# Fitting a helical minibinder to a DsrE family protein

A protein surface that mixes positive charges with exposed nonpolar groups poses a chemical problem. A binder must displace water from the nonpolar parts without leaving charged or hydrogen-bonding groups stranded. The target here, a putative DsrE family protein from Desulfovibrionaceae, presents such a surface to an 86-residue minibinder.

Target sequence: MSKYLFVLARGPEDGGRVERCLRLARLAVLKGHEVSLFLMDEAVLLAQRFICSQPDKLPEVAPDALCQHFQFLRKARASILLDVHSARQRLGIRPALPSGLALMSDAAMLDLAEESKVFSF

Starting binder: SKEEALKEILKEVRELMAEAYEERKKEPGFDYKQFKKNFKNMVERLARQSKLDSPKYMKRIYKLLGELFAKYGKKNKKDRKERGLN

Folding the sequences together gives this model.
């Protein structure tokens, strides 16, 4: 078992790169690895698209492939982390995050990276 | 309640198994025995994180795992035969 850290800076507009990141993260979970996904820059918008874009609506519609990868990671309890700076800038001062998602500083992310195999997208 | 959490975990485990098997079977050299071990470990982690790791709840979770491992074991044999593997 290894620790993997997937750093994603691309948003929904770069769906190919996002899909590759999420697919590899999912595969690392399936291989028995401990996985963290760190969302920064435009990638923090993925949390809204998949989980909190409309808080009064439940995601009961069959999601697209990107959403399926993301929901797999949530079901499998991978750590899904949002860069504090990016989240504040793009989601607001007090973003409504679903359970299981957490904010993380750059300093804490670097501490995590010291113990991880890191992939950047 | 804990019973509702257990029902949700059992539903999620079924969904996770189906998705995981279909993804992993695409790989050359897919090892179903190792896949079961890794999947069981993941499910045990989910149970601990949800505070459903008492013997009472784990008995039901292991019963489902046994059913799924048997179902997908038969499917794995069929899938390998169709590919001319082994």
């Amino acid at each position: 078992m290894s620790k993997y850290l997937f750093v994603l800076a691309r948003g929904p507009e770069d769906g190919g790169r996002v899909e590759r990141c999420l697919r590899l993260a999912r595969l690392a979970v399936l291989k028995g690895h401990e996985v963290s996904l760190f969302l920064m820059d435009e990638a923090v918008l993925l949390a809204q698209r998949f989980i909190c874009s409309q808080p009064d609506k439940l995601p009961e519609v069959a999601p697209d492939a990107l959403c399926q990868h993301f929901q797999f990671l949530r079901k499998a309890r991978a750590s899904i982390l949002l860069d504090v700076h990016s989240a504040r800038q793009r989601l607001g001062i007090r973003p409504a995050l679903p359970s299981g998602l957490a904010l993380m500083s750059d300093a804490a992310m670097l501490d995590l990276a010291e113990e991880s195999k890191v992939f950047s997208f | 309640s804990k019973e509702e959490a257990l029902k949700e975990i059992l539903k999620e485990v079924r969904e996770l198994m189906a998705e995981a098997y279909e993804e992993r079977k695409k790989e050359p050299g897919f090892d179903y025995k190792q896949f079961k071990k890794n999947f069981k470990n993941m499910v045990e982690r989910l149970a601990r994180q949800s505070k459903l790791d008492s013997p009472k709840y784990m008995k039901r979770i292991y019963k489902l795992l046994g059913e799924l491992f048997a179902k997908y074991g038969k499917k794995n044999k069929k899938d390998r035969k169709e590919r001319g593997l082994n």

All structures and outcomes below are computed predictions, not experimental measurements.

At the start, binder helix 1 runs past target R77, K75, F72, R26 and L30, while helix 2 meets target V29, K31, G32, A76 and R77. Each candidate is made from the template, the best design so far, and compared with it.

## L16V+R24T+N38E

With L16V+R24T+N38E, predicted binding is reduced. In the template, binder L16 rests on target F72 and K75, binder R24 lies against target L30, and binder N38 hydrogen-bonds to the backbone of target K31. The candidate cannot be placed reliably, so its contacts are unknown. Shorter side chains at 16 and 24 may sacrifice packing, but no single mutation can be blamed.

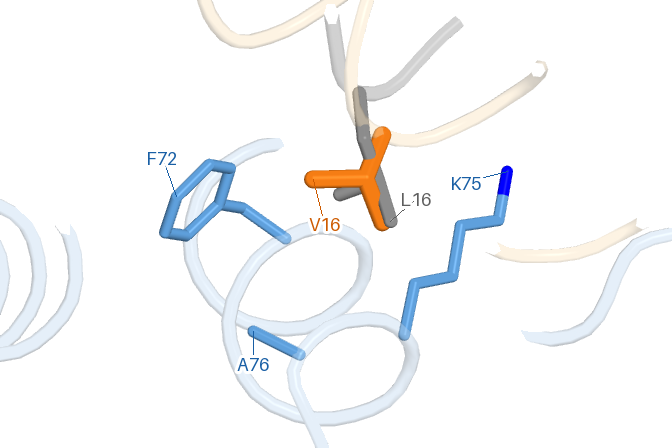
Binder L16V near target F72, K75 and A76, with the old side chain gray, the new one orange and target residues blue. Here and below, any dashes link polar atoms that lie close in one sampled model; only those that persist from model to model count as bonds in the text.

## L46M

Computed binding goes up sharply with L46M. Like leucine, methionine at this helix 2 position contacts target A76 and R77. Nearby, binder M42 now reaches target A76, and binder S50 gains a hydrogen bond to target R77. The flexible, unbranched side chain may let the helix settle more closely. This candidate becomes the template.

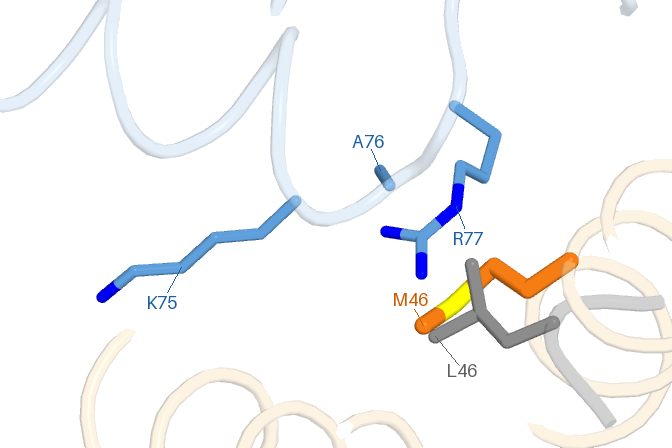
Binder L46M beside target K75, A76 and R77.

## I9F+E12K

The I9F+E12K candidate is expected to be a much weaker binder. On helix 1, I9 only grazes target R77, whereas E12 forms a salt bridge with it and leans on target K75. Neither replacement keeps a steady contact. Losing the charge pair is a plausible cause, although this candidate cannot separate the two mutations.

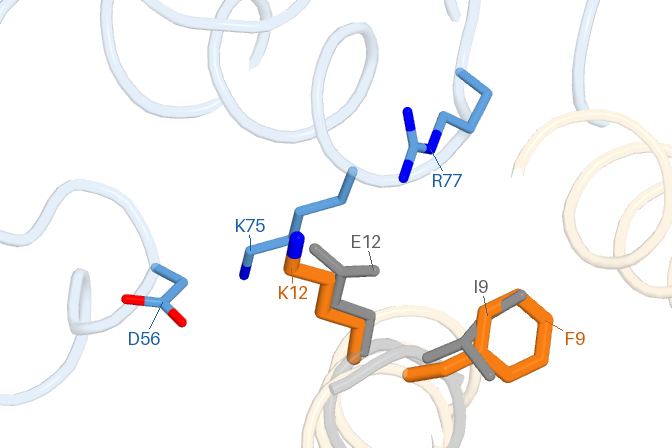
Binder I9F+E12K with target D56, K75 and R77.

## R45W+M46Y

R45W+M46Y greatly reduces predicted binding. Binder R45 makes only glancing contacts in the template, while W45 meets target E34 and hydrogen-bonds to the backbone of target R77. Binder Y46 keeps methionine's partners and adds a hydrogen bond to the same arginine. However, the contacts that binder M42 and S50 gained with L46M disappear, suggesting that the added bulk unseats helix 2.

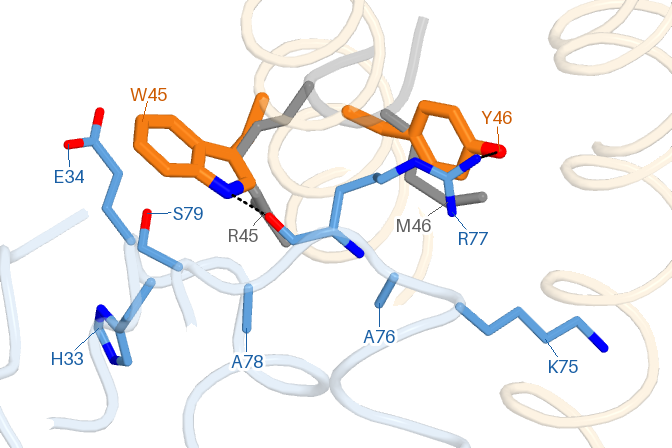
Binder R45W+M46Y among target residues including E34, A76 and R77.

## M42Q

With M42Q, computed binding goes down. Binder M42, on helix 2, sits against the nonpolar side chains of target V29, F72 and A76. Glutamine exchanges that packing for a hydrogen bond to the A76 backbone. It is similar in length, but the bond probably does not repay the cost of placing an amide in hydrophobic surroundings.

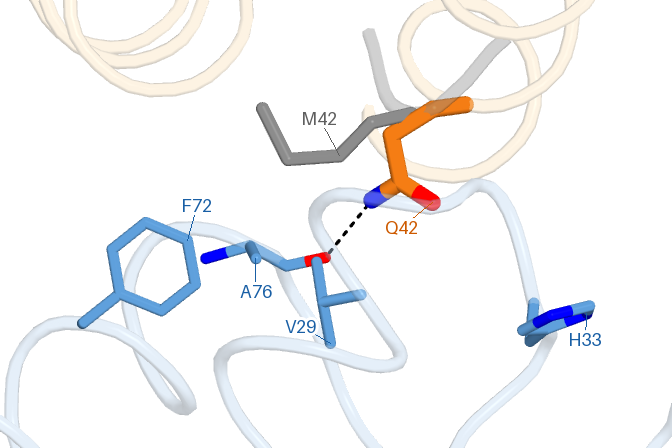
Binder M42Q facing target V29, H33, F72 and A76.

## M42W

M42W is expected to give a far weaker binder. Tryptophan retains contact with target V29 and A76 and hydrogen-bonds to the A76 backbone, but it loses target F72. Binder M46 also parts from target A76. Hydrophobicity alone seems insufficient here, perhaps because a broad, rigid ring cannot adapt as methionine does.

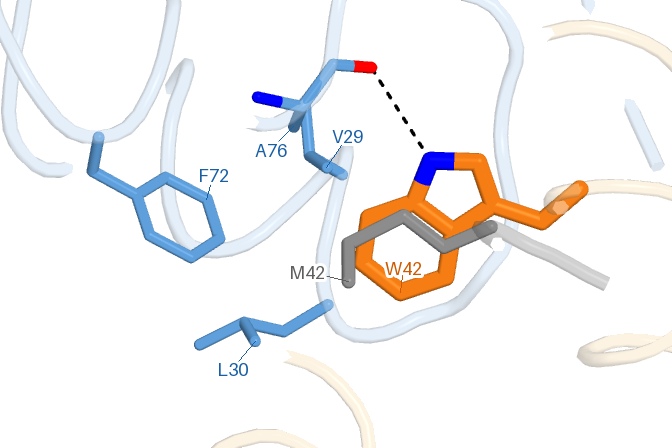
Binder M42W with target V29, L30, F72 and A76.

## E12K

When E12K is made alone, predicted binding is strongly reduced. The salt bridge to target R77 gives way to a close approach between positive charges, and packing against target K75 is lost. Repulsion replacing attraction is the likely explanation, and it could also account for the result with I9F+E12K.

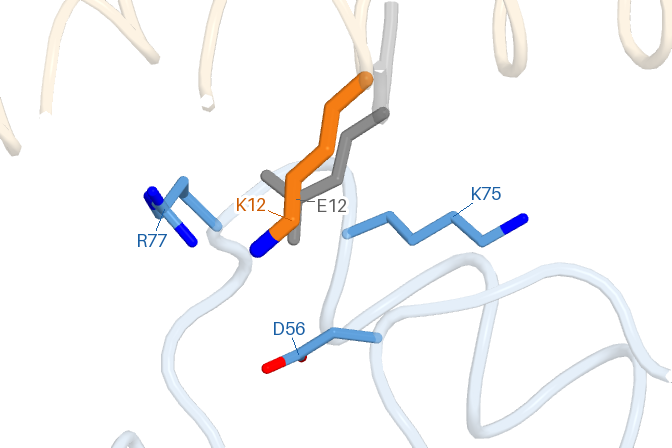
Binder E12K near target D56, K75 and R77.

## L16Y

L16Y sends computed binding steeply down. In the template, this helix 1 leucine nestles among target F72, K75 and A76. No dependable bound arrangement emerges for tyrosine, so the cause is uncertain. Its larger ring and polar hydroxyl may be hard to fit into the space that leucine fills.

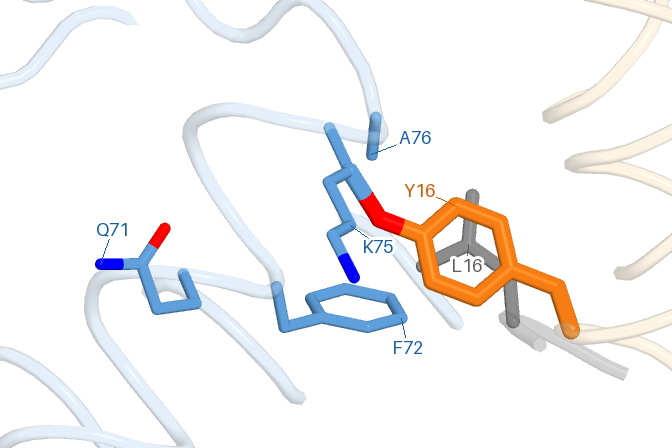
Binder L16Y alongside target Q71, F72, K75 and A76.

## E19V+E23P

Predicted binding is reduced for E19V+E23P. Binder position 19 gives up its salt bridge with target K75 and instead makes a backbone hydrogen bond to target R26. Binder P23 hardly reaches that arginine, against which E23 had rested, and binder R24 loses target L30. Proline lacks a backbone amide hydrogen and may disturb helix 1, though its effect is not isolated.

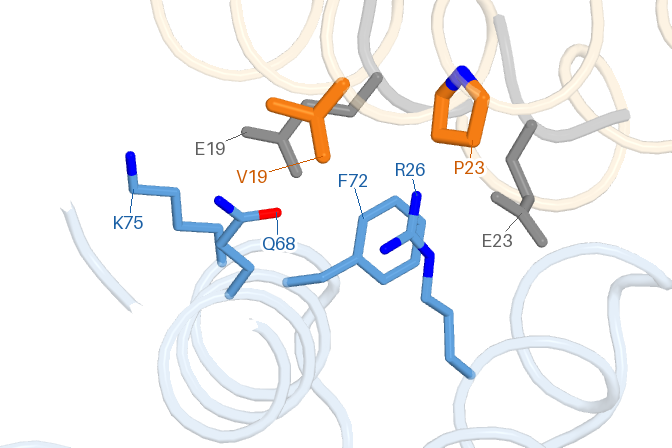
Binder E19V+E23P with target R26, Q68, F72 and K75.

## E19N+E27L+M42I

Together, E19N+E27L+M42I are expected to make a weaker binder. Binder N19 trades the salt bridge with target K75 for a hydrogen bond to target R26, and the new leucine in the binder's loop settles against the target's own L27. Binder I42 keeps target V29 and A76 but misses F72. Binder M46 and S50 also lose contacts, so losses along helix 2 may outweigh the gains.

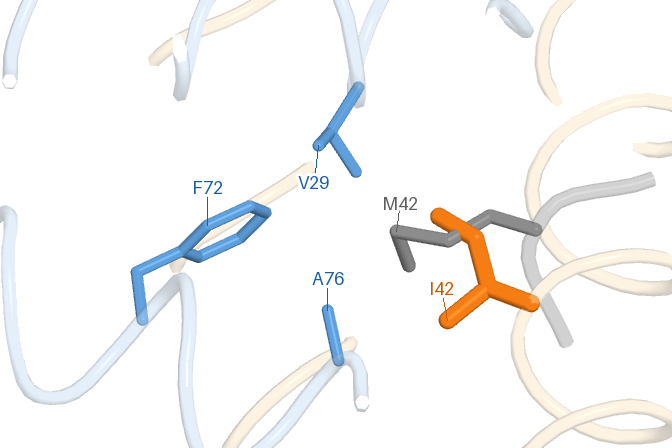
Binder M42I against target V29, F72 and A76.

## E12D

E12D improves predicted binding. Aspartate preserves both the salt bridge with target R77 and the packing against target K75, so the contacts do not explain the gain. One possibility is that the shorter side chain gives up less freedom of movement on pairing. E12D joins L46M in the template.

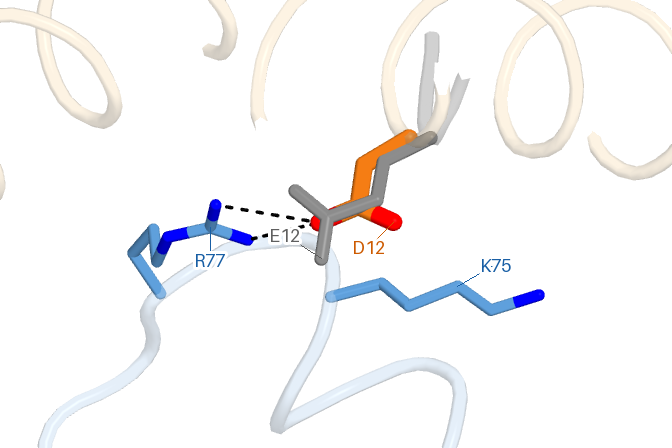
Binder E12D beside target K75 and R77.

## D12R

With D12R, computed binding goes down by a wide margin. Arginine still lies against target K75, but it confronts target R77 with a like charge where aspartate made a salt bridge. Both basic residues have now fared much worse than the acids they replace, which points to charge as the main requirement at binder position 12.

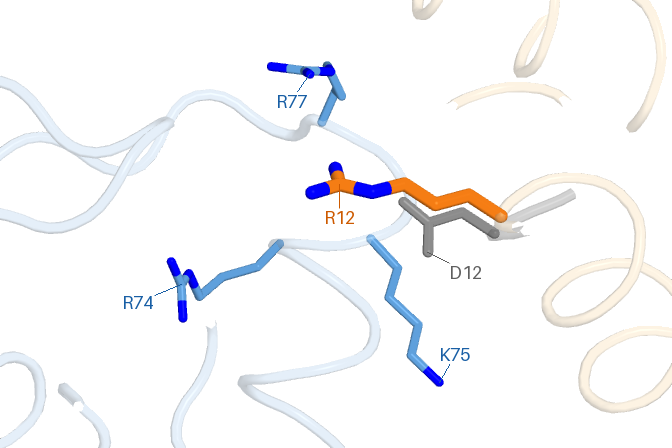
Binder D12R near target R74, K75 and R77.

## I9K+E15R+M46L

The combination I9K+E15R+M46L greatly reduces predicted binding, and its position on the target is unresolved. It adds a positive charge where binder I9 brushed target R77, removes the acid that paired with target K75, and reverses the favorable L46M mutation. Any of these could contribute.

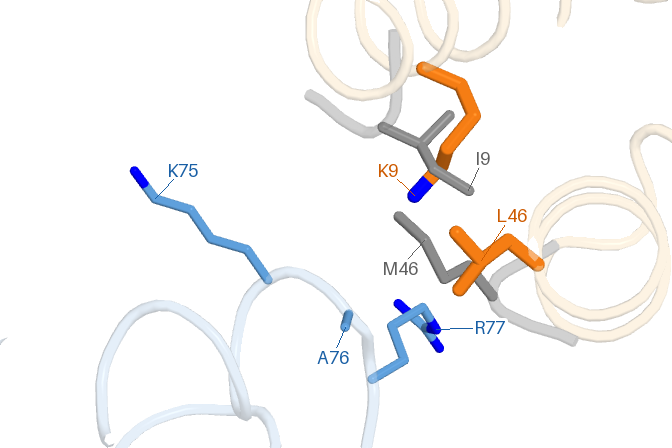
Binder I9K and M46L with target K75, A76 and R77.

## L16K+M42Y+M46K

L16K+M42Y+M46K is expected to be a much weaker binder. The original nonpolar side chains converge on target A76 from both binder helices. The candidate has no trustworthy bound structure, but burying lysines here would probably be costly, and tyrosine may fit position 42 as poorly as tryptophan appears to.

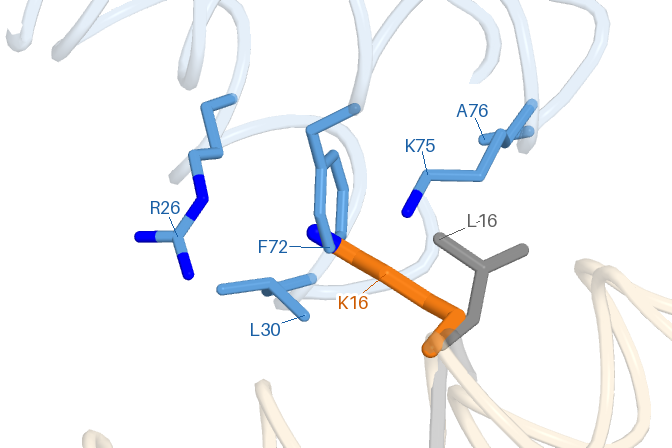
Binder L16K, overlaid on the template's pose, with target R26, L30, F72, K75 and A76.

## E23I+N41R

Computed binding goes up with E23I+N41R. On helix 1, E23 only skims target R26, whereas I23 packs against both target R26 and L30. On helix 2, R41 keeps asparagine's contact with target M1 and extends to target G32. Isoleucine plausibly suits the leucine and the hydrocarbon stem of the arginine, but either mutation could supply the gain. Both enter the template.

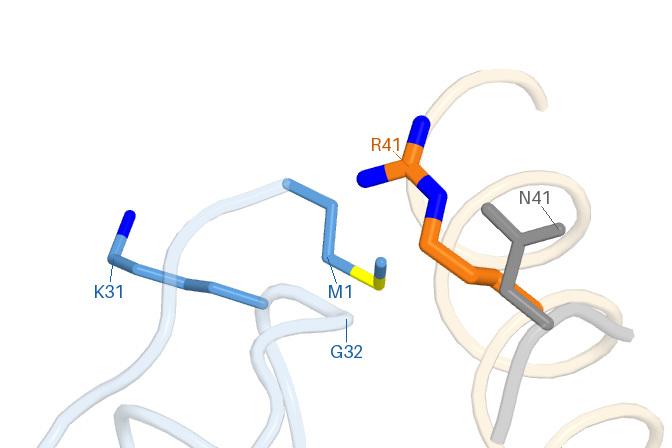
Binder N41R beside target M1, K31 and G32.

## L16Y in the updated template

In this background, L16Y again strongly reduces predicted binding. The template's leucine still contacts target F72, K75 and A76, and the tyrosine variant again has no reliable placement. The repeat suggests a local constraint that the intervening mutations have not relieved.

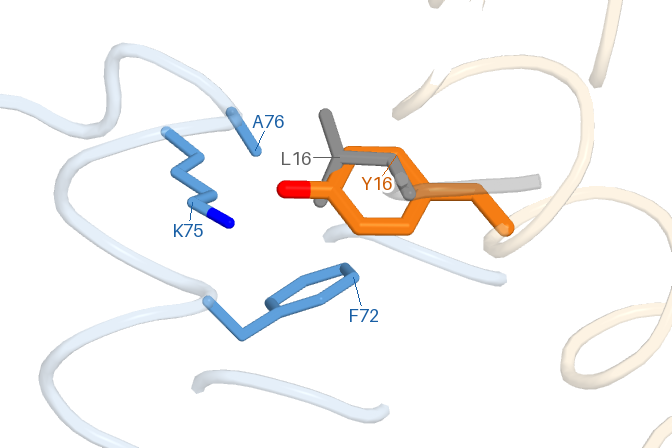
Binder L16Y facing target F72, K75 and A76.

## E19Q+R45H+Q49M

With E19Q+R45H+Q49M, predicted binding is improved. Binder Q19 stays against target F72 but gives up the salt bridge to target K75. Binder H45 loses arginine's contacts with target E34 and A76, keeps the hydrogen bond to the backbone of target R77, and now packs against that residue. Binder M49 lies against the same arginine, as glutamine did.

Elsewhere, binder A20, R24 and N38 gain contacts with target L30, L27 and G32, respectively. Broader packing may outweigh the lost polar interactions, although the credit cannot be divided. All three mutations are kept.

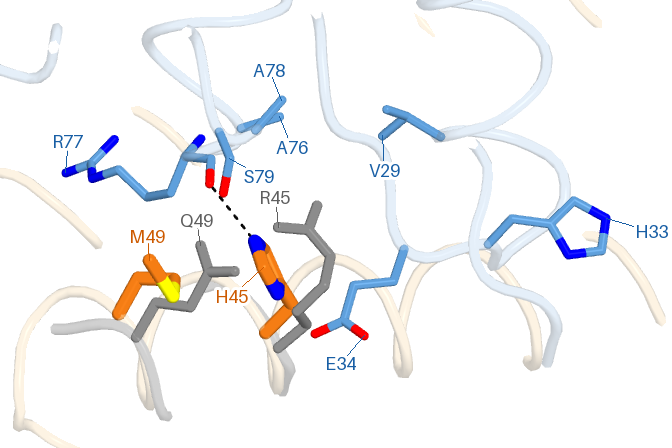
Binder R45H and Q49M among target residues including E34, A76 and R77.

## The resulting design

The best design of the series carries E12D+E19Q+E23I+N41R+R45H+L46M+Q49M. It is expected to be a much stronger binder than the starting design, and its interface is modelled with confidence.

Final binder: SKEEALKEILKDVRELMAQAYEIRKKEPGFDYKQFKKNFKRMVEHMARMSKLDSPKYMKRIYKLLGELFAKYGKKNKKDRKERGLN

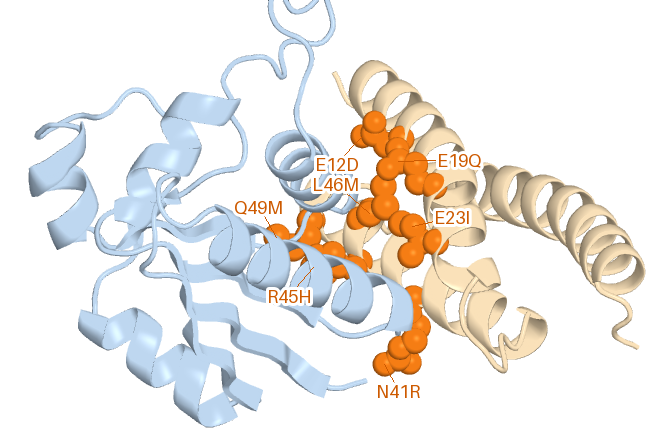
The whole final complex, with the target pale blue, the binder pale orange and side chains that differ from the start as orange spheres.

## What this target wants from a binder

The predictions favor a nonpolar core of binder L16, M42 and M46, gathered around target A76 and reaching V29, F72, K75 and R77. Shape appears to matter as well as hydrophobicity: leucine outranks tyrosine at 16, while methionine outranks glutamine and tryptophan at 42 and leucine at 46.

Beside this core, they favor an acid at binder position 12, preferably aspartate, to pair with target R77. The best design also keeps a salt bridge from binder E15 to target K75 and hydrogen bonds from binder N38 and S50, although none of these positions is varied alone. At the rim, I23 with R41, and Q19 with H45 and M49, are supported only as groups.

The clearest things to avoid, according to the predictions, are a positive charge at binder position 12, large aromatic rings at 16 or 42, and a polar amide at 42. Lysines in the core and proline in helix 1 are also suspect, though they appear only alongside other mutations.